A glutamate stands out among the valines and tyrosines on the strands of our target, a DUF1830 domain-containing protein from Oscillatoriales. These strands and their neighbouring loops form the site for a 115-residue nanobody.

The target sequence is: MTLTLDQLPASYGIKKLCCYFNESDKVQVVRISNIQNWYLERVVFPQEDFLFEAPSKAELEVYQDATEGVQLLAKHSCSSLLVEEGHESKSAS

The starting nanobody is: QLQLVESGGGLVQAGGSMRLSCAASRNSDILWMGWHRQAPGKQRELVAKILAGRPRYADSVKGRFTISRDNTKNTVYLQMNSLKVEDTAVYYCAAGYSAFIPPYWGQGTQVTVSS

Computed backbone of the complex, before any changes:
Amino acid sequence: MTLTLDQLPASYGIKKLCCYFNESDKVQVVRISNIQNWYLERVVFPQEDFLFEAPSKAELEVYQDATEGVQLLAKHSCSSLLVEEGHESKSAS
Amino acid sequence: QLQLVESGGGLVQAGGSMRLSCAASRNSDILWMGWHRQAPGKQRELVAKILAGRPRYADSVKGRFTISRDNTKNTVYLQMNSLKVEDTAVYYCAAGYSAFIPPYWGQGTQVTVSS
């Protein structure tokens, strides 16, 4: 079971399409919790692409399931996860 | 508002088997379900959980216990085989809507393994 992807509030006028790929063979849980009044949490299965919209300031936290809760593996700026549509995705690296 | 009701506990001899059940009052949106246990004088510990269809077990029960979930019945099961005296504890059902928010808990069911 996975949480439904939350829609970005209309008050965030600038939205970017992002993609996160789970390269591992393990289930991961991702979340965005650094944006005021907005929260995203999603299960990402092994080898799954997860497409989502987020403001450029958002940080995607990546967790792996563990016996004692979840373990933080990484944080990604959503600006580094942009889907390639012209110049933005190439300038992130 | 999520209510969890455990059943199936009791007394069993070492080497025996027992199956615990836990019915949830709602099925939709539950991310994970699992079982914890607490022996007298000890901290509550995870026994097994199932998150997004993937089971995970404490090392002490791997190979002996099996967790499964029937989403159509809002129910999680714990099959406990090759029971040992050290498995004696109160077993609590747990369920959560999020990986990061404290879970809902059942009332607990006593499992006693006699030698």

Every structure and binding effect here is predicted by computation, with nothing measured in a laboratory. Residues are numbered sequentially along each chain, without an antibody numbering scheme. Each candidate is built on and compared with the baseline, the best design so far.

## I30→W and F100→M

The binder's I30, in CDR1, has no steady partner, while F100, in CDR3, lies against target V29, R31, E41, Y63 and V70. Should we prioritize I30→W with F100→M?

No, predicted binding falls sharply, and no reliable bound arrangement emerges. Trading a flat ring for a flexible chain plausibly loosens the packing, though either mutation could be responsible.

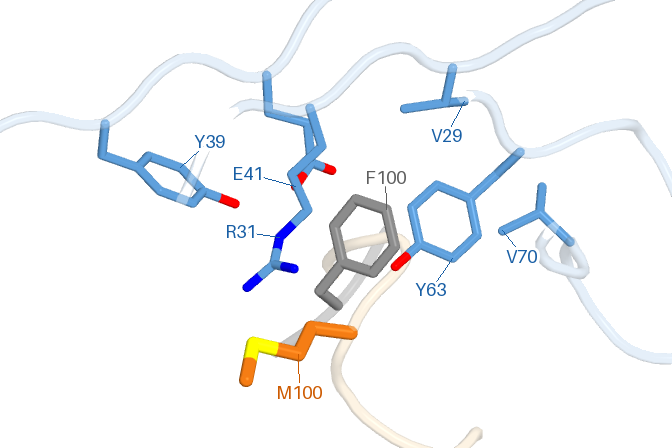
F100→M is shown among target V29, R31, E41, Y63 and V70, with the old side chain gray, the new one orange and target residues blue. The close-ups each come from a single predicted structure, whose polar contacts are dashed; the text goes by what most predictions agree on, which may be fewer bonds.

## S28→I

S28, in the binder's CDR1, makes no lasting contact with the target. Does S28→I gain or lose affinity?

It loses a great deal of predicted affinity, and the nanobody cannot be placed with confidence. The contacts do not explain this; perhaps the loop's shape depends on a small polar residue.

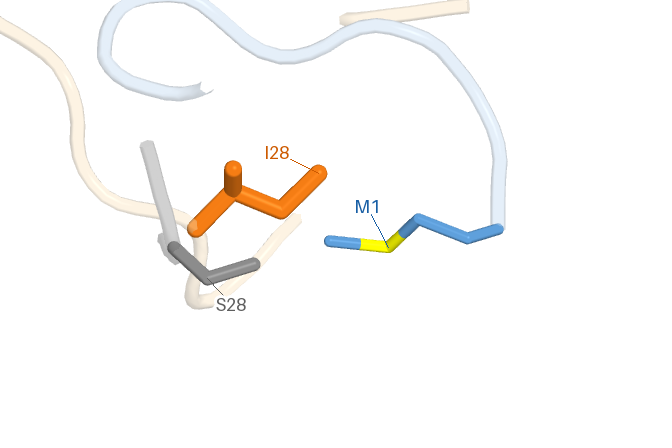
S28→I is shown with target M1.

## I30→T

The binder's I30 likewise has no steady hold on the target. Does I30→T strengthen binding?

No, modelled binding stays about the same, and we keep the starting baseline. Threonine finds no regular partner either, which suggests that this position can accept a smaller, more polar side chain.

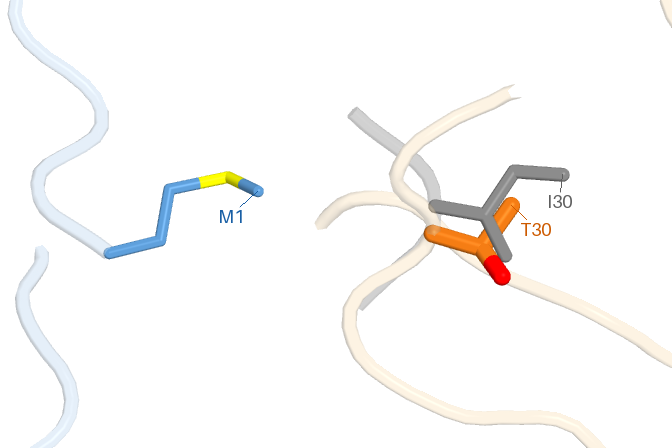
I30→T appears with target M1.

## L31→H

L31, in the binder's CDR1, only grazes target E41 and V43. Does L31→H damage binding?

It does: predicted binding suffers badly, with no convincing complex. Such light contact hardly explains the loss, though leucine may help support the binding loops in a way that a polar ring cannot.

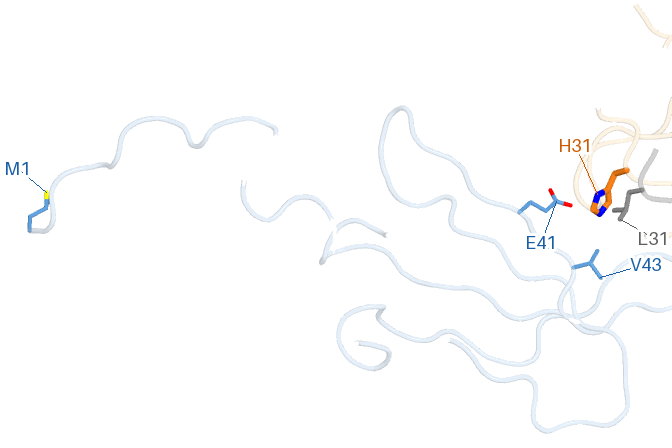
L31→H is drawn with target M1, E41 and V43.

## R56→L

In CDR2, the binder's R56 rests on target D65 and A66, forming a salt bridge with D65 and a hydrogen bond to its backbone. Does R56→L deserve priority?

Yes, predicted binding rises, and this candidate becomes the baseline. Leucine lies against target D65, A66 and now T67. The binder's K49 keeps its own salt bridge to D65 and gains packing there, while losing hydrogen bonds to the target backbone at A66 and G69. With lysine already pairing with the acid, a compact nonpolar neighbour may be worth more than another positive charge.

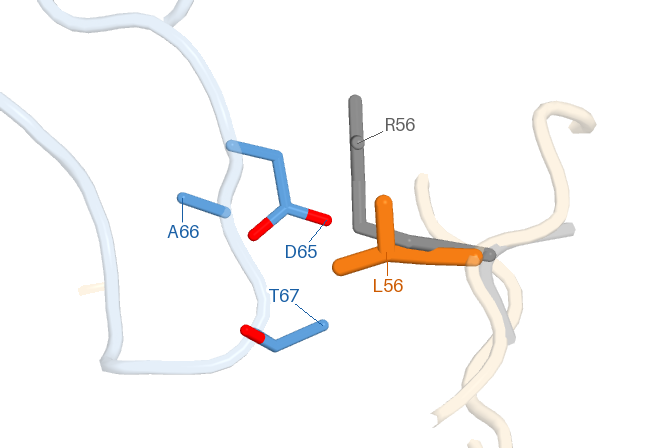
R56→L is shown beside target D65, A66 and T67.

## S98→R

The binder's S98, in CDR3, hydrogen-bonds to target E41, the glutamate on the strands. Is affinity gained or lost with S98→R?

Computed affinity drops steeply, and no dependable placement remains. Arginine could in principle pair with glutamate, but it is probably too long for a spacing that suits serine.

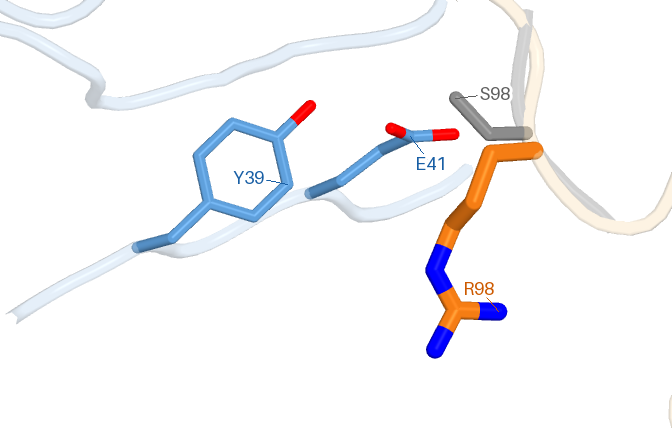
S98→R appears with target Y39 and E41.

## L56→F and F100→S

The binder's L56 touches target D65, A66 and T67, and its F100 covers the patch around target V29 and Y63. Do L56→F and F100→S together strengthen binding?

No, binding is predicted to be far weaker, and the bound geometry is uncertain. Serine likely leaves the patch uncovered, while phenylalanine may crowd the target loop. We cannot separate the two effects.

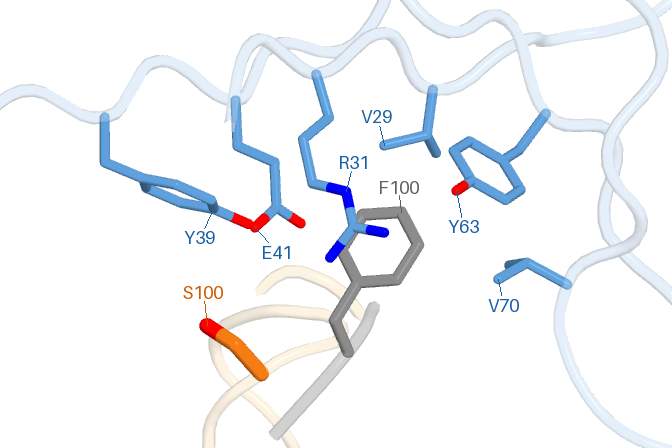
F100→S is laid onto the earlier design's pose, among target V29, R31, E41, Y63 and V70.

## A99→P

In the baseline, A99 of CDR3 contacts target V29 and V70, and its backbone hydrogen-bonds to target E41. Does A99→P harm binding?

It doesn't; predicted binding improves, and P99 joins L56 in the baseline. Proline keeps both valine contacts but gives up the hydrogen bond, while the binder's K49 regains its bond to the backbone of target A66. Because proline's ring restricts the backbone, it may hold CDR3 in a shape ready to bind.

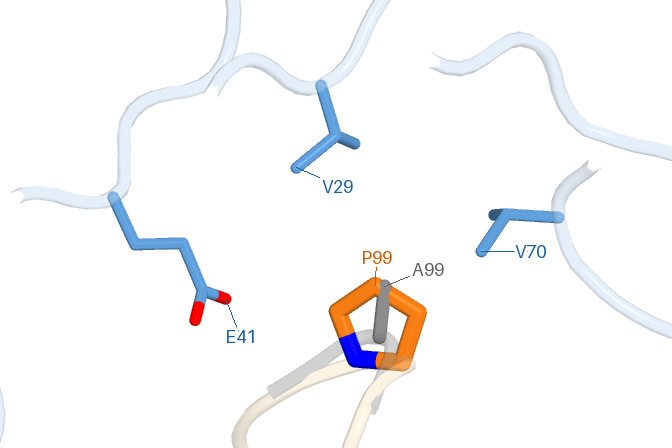
A99→P is drawn with target V29, E41 and V70.

## L31→V and S98→T

The binder's L31 now just brushes target V43, and its S98 still bonds to target E41. Should L31→V with S98→T be high on our list to make?

No, expected binding falls a long way. Yet V31 still brushes the same valine and T98 keeps the hydrogen bond, so the contacts offer no explanation. Both new side chains branch close to the backbone, and either might strain its loop.

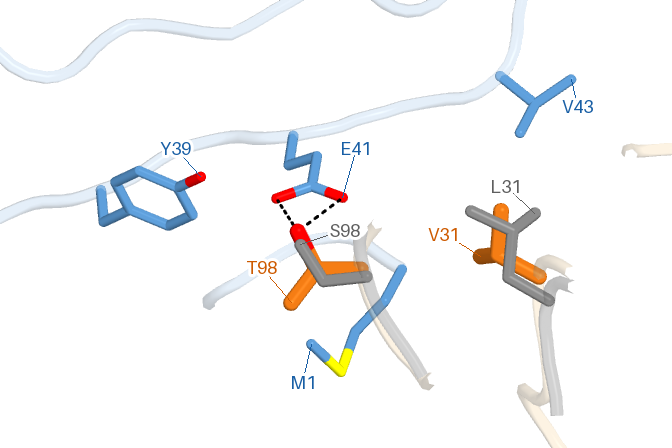
S98→T and L31→V are shown with target M1, Y39, E41 and V43.

## F100→W

The ring of the binder's F100 meets target V29, R31, E41, Y63 and V70. Does F100→W, on its own, gain or lose affinity?

It loses heavily in predicted affinity, leaving no trustworthy complex. Being aromatic is evidently not enough: tryptophan's larger double ring probably does not fit the space.

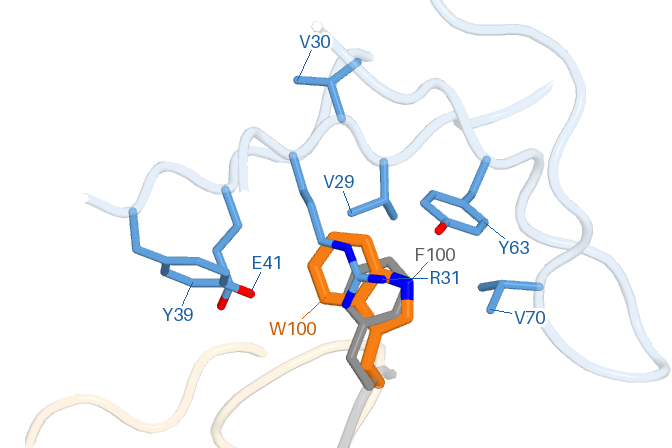
F100→W appears among target V29, R31, Y39, E41, Y63 and V70.

## F100→P

The same phenylalanine, spread across the target's strands, directly follows the binder's P99. Does F100→P tighten binding?

No, computed binding is much weaker, and the nanobody has no clear position on the target. Proline presumably cannot reach across the patch, and consecutive prolines may distort CDR3.

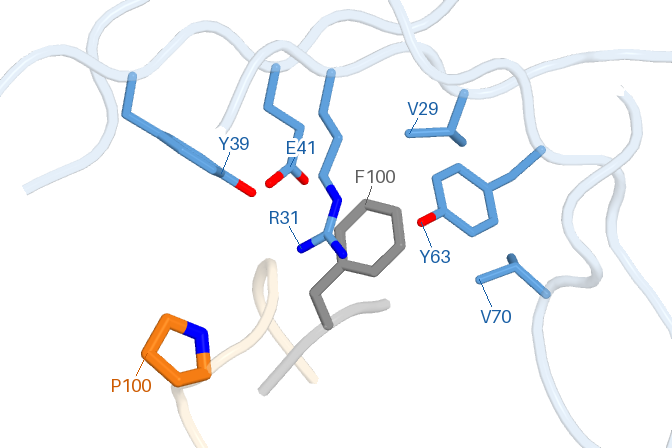
F100→P is overlaid on the earlier design's pose, with target V29, R31, E41, Y63 and V70.

## A52→I

A52, in the binder's CDR2, nestles against target V43 and F45. Does A52→I hurt binding?

It does, and severely in the prediction, which yields no reliable arrangement. A nonpolar surface does not always welcome a larger nonpolar partner; alanine's methyl group may already fill the available room.

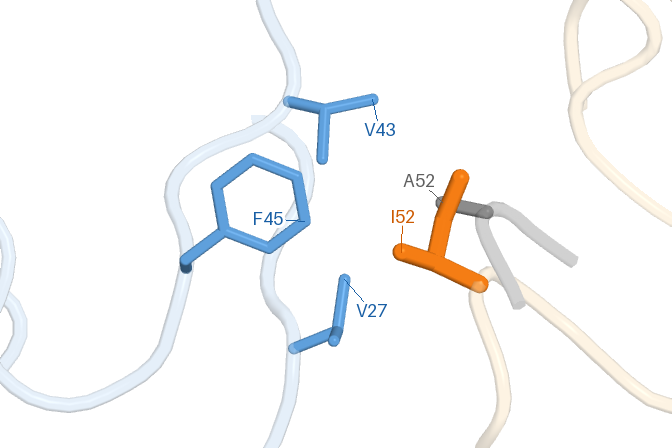
A52→I is shown with target V27, V43 and F45.

## L51→D and A52→W

The binder's L51 leans on target D65, next to where A52 meets target V43 and F45. Would you prioritize L51→D with A52→W?

You should pass it over, since predicted binding falls greatly and no credible complex forms. Aspartate could repel the target's D65, and tryptophan could overfill alanine's place, though neither is tested alone.

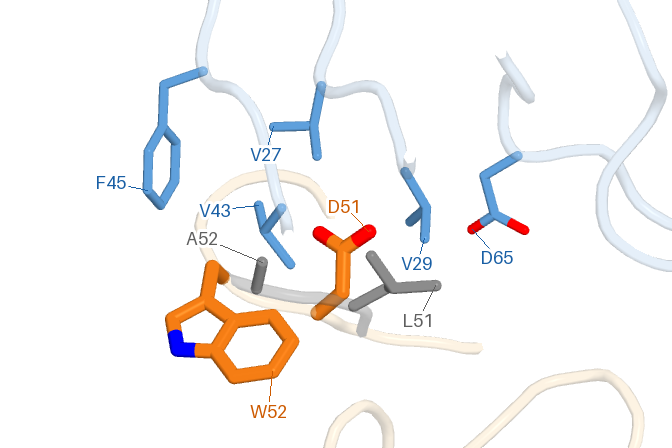
A52→W and L51→D are laid onto the earlier design's pose, with target V27, V43, F45 and D65.

## L56→Y

The binder's L56 sits along the target's D65, A66 and T67. Which way does L56→Y move affinity?

Modelled affinity goes far down, and the docking becomes uncertain. This stretch of the target seems to suit leucine better than a bulky ring, which also fits the earlier candidate carrying F56.

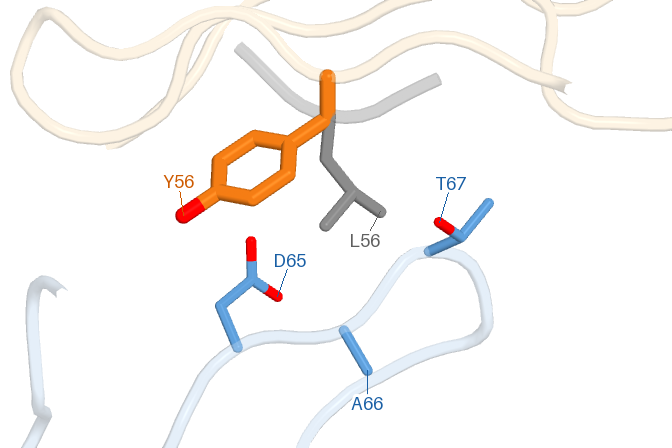
L56→Y is drawn beside target D65, A66 and T67.

## R54→W and F100→L

R54, in the binder's CDR2, touches target V27, while F100 occupies its patch on the strands. Do R54→W and F100→L strengthen binding?

No, predicted binding is far weaker. W54 reaches target V27, F45 and P46, and L100 keeps phenylalanine's partners. Target V43 gains the binder's L31 and L51 but loses A52; the binder's P99 also leaves target V70, and K49 loses its bond to target A66. Leucine may fill the patch poorly and shift the interface, but tryptophan could contribute too.

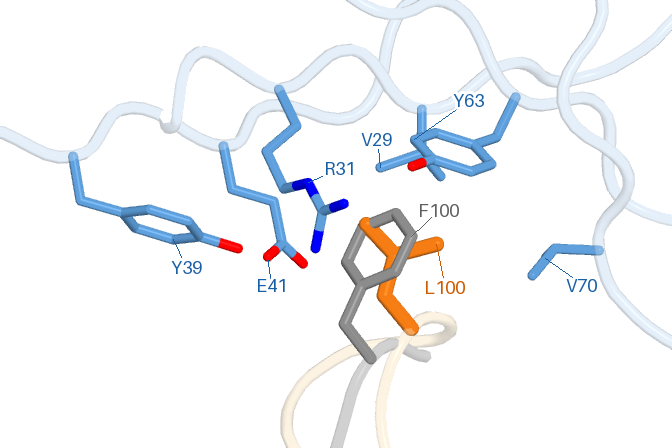
F100→L appears among target V29, R31, E41, Y63 and V70.

## L51→H and A52→F

In the baseline, L51 contacts target D65, and A52 contacts target V43 and F45. Does L51→H with A52→F damage binding?

It does; computed binding suffers greatly, without a well-defined complex. Crowding at binder position 52 would fit the isoleucine and tryptophan results, although histidine may carry its own cost.

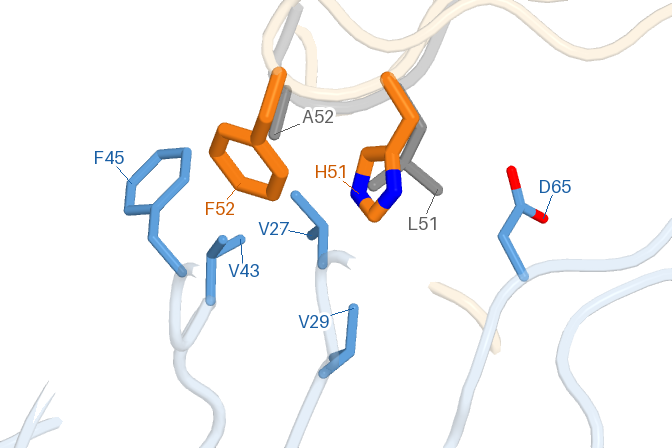
A52→F and L51→H are overlaid on the earlier design's pose, with target V27, V43, F45 and D65.

## R54→Y and Y57→N

Within the binder's CDR2, R54 rests on target V27, and Y57 scarcely reaches target T67. Should R54→Y with Y57→N get priority?

Yes, predicted binding rises, and both mutations enter the baseline. Y54 lies against target V27, F45 and P46, while N57 remains at the fringe of T67. An aromatic ring meeting a nonpolar loop surface is an appealing explanation, but neither mutation is isolated. Remember that W54 reaches the same residues in a candidate that fares poorly, so those contacts alone guarantee nothing.

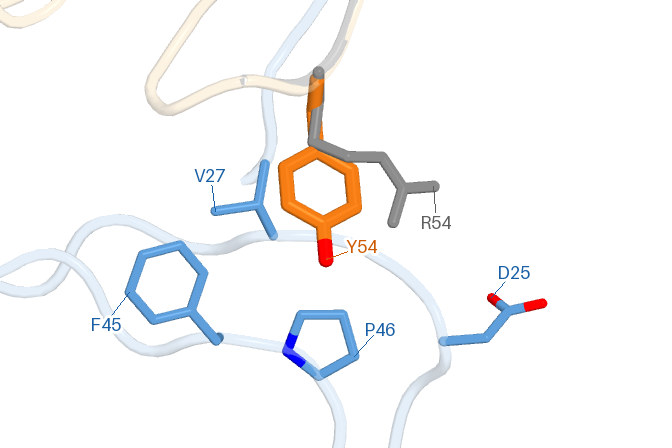
R54→Y is shown with target D25, V27, F45 and P46.

## A52→I and S98→G

The binder's A52 still sits against target V43 and F45, and its S98 bonds to target E41. Does A52→I with S98→G gain or lose affinity?

It loses much of its predicted affinity and has no secure placement, so the baseline stands. A52→I is already costly alone on an earlier baseline. Glycine removes the hydrogen-bonding hydroxyl and may loosen CDR3, but its share is unknown.

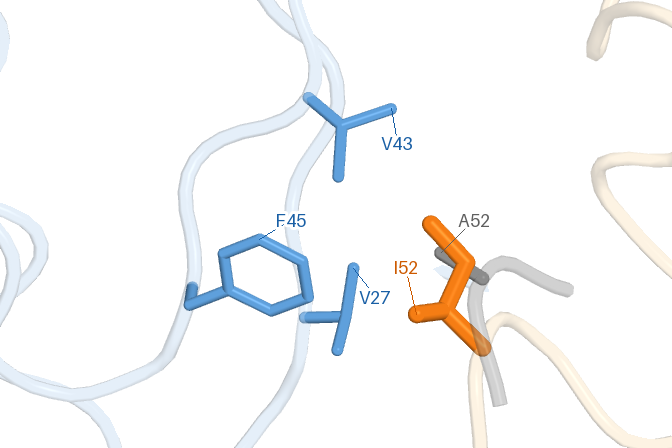
A52→I is drawn with target V27, V43 and F45.

## What this target wants

The best design overall carries R54→Y, R56→L, Y57→N and A99→P. It is predicted to bind far better than the start, with a confidently modelled interface.

Its sequence is: QLQLVESGGGLVQAGGSMRLSCAASRNSDILWMGWHRQAPGKQRELVAKILAGYPLNADSVKGRFTISRDNTKNTVYLQMNSLKVEDTAVYYCAAGYSPFIPPYWGQGTQVTVSS

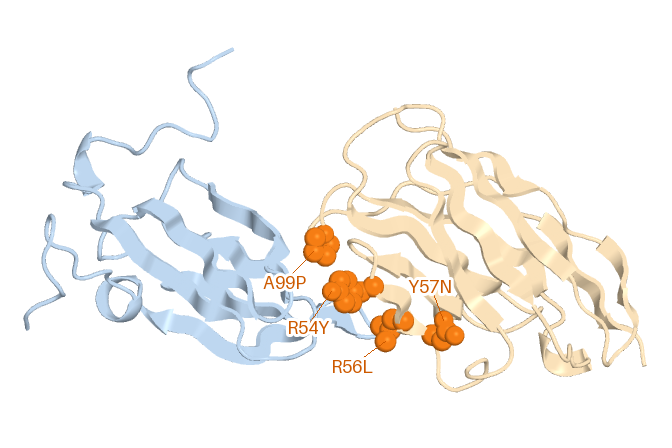
The whole final complex shows the target in pale blue and the binder in pale orange, with side chains that differ from the start as orange spheres.

In CDR3, the predictions favor phenylalanine at position 100, against target V29, R31, E41, Y63 and V70. Every candidate that replaces it fares much worse, including those with tryptophan or proline as the only change. Beside it, they favor a rigid proline at 99 over target V29 and V70, and a small serine at 98 to hydrogen-bond with target E41.

In CDR2, they favor matching size to the surface: alanine at 52 against target V43 and F45, and leucine at 56 along target D65 to T67. Tyrosine at 54, favored in company with N57, covers target V27, F45 and P46. The binder's L51 rests on target V27 and D65. Its K49 supplies the salt bridge to D65 and its framework L46 touches target T67, though neither of these two is varied.

The predictions argue against bulk at binder position 52, aromatic rings at 56 and a long charged chain at 98. They also urge care in CDR1, where threonine is tolerated at 30 but S28→I and L31→H are very costly, even though the original residues have little or no contact with the target.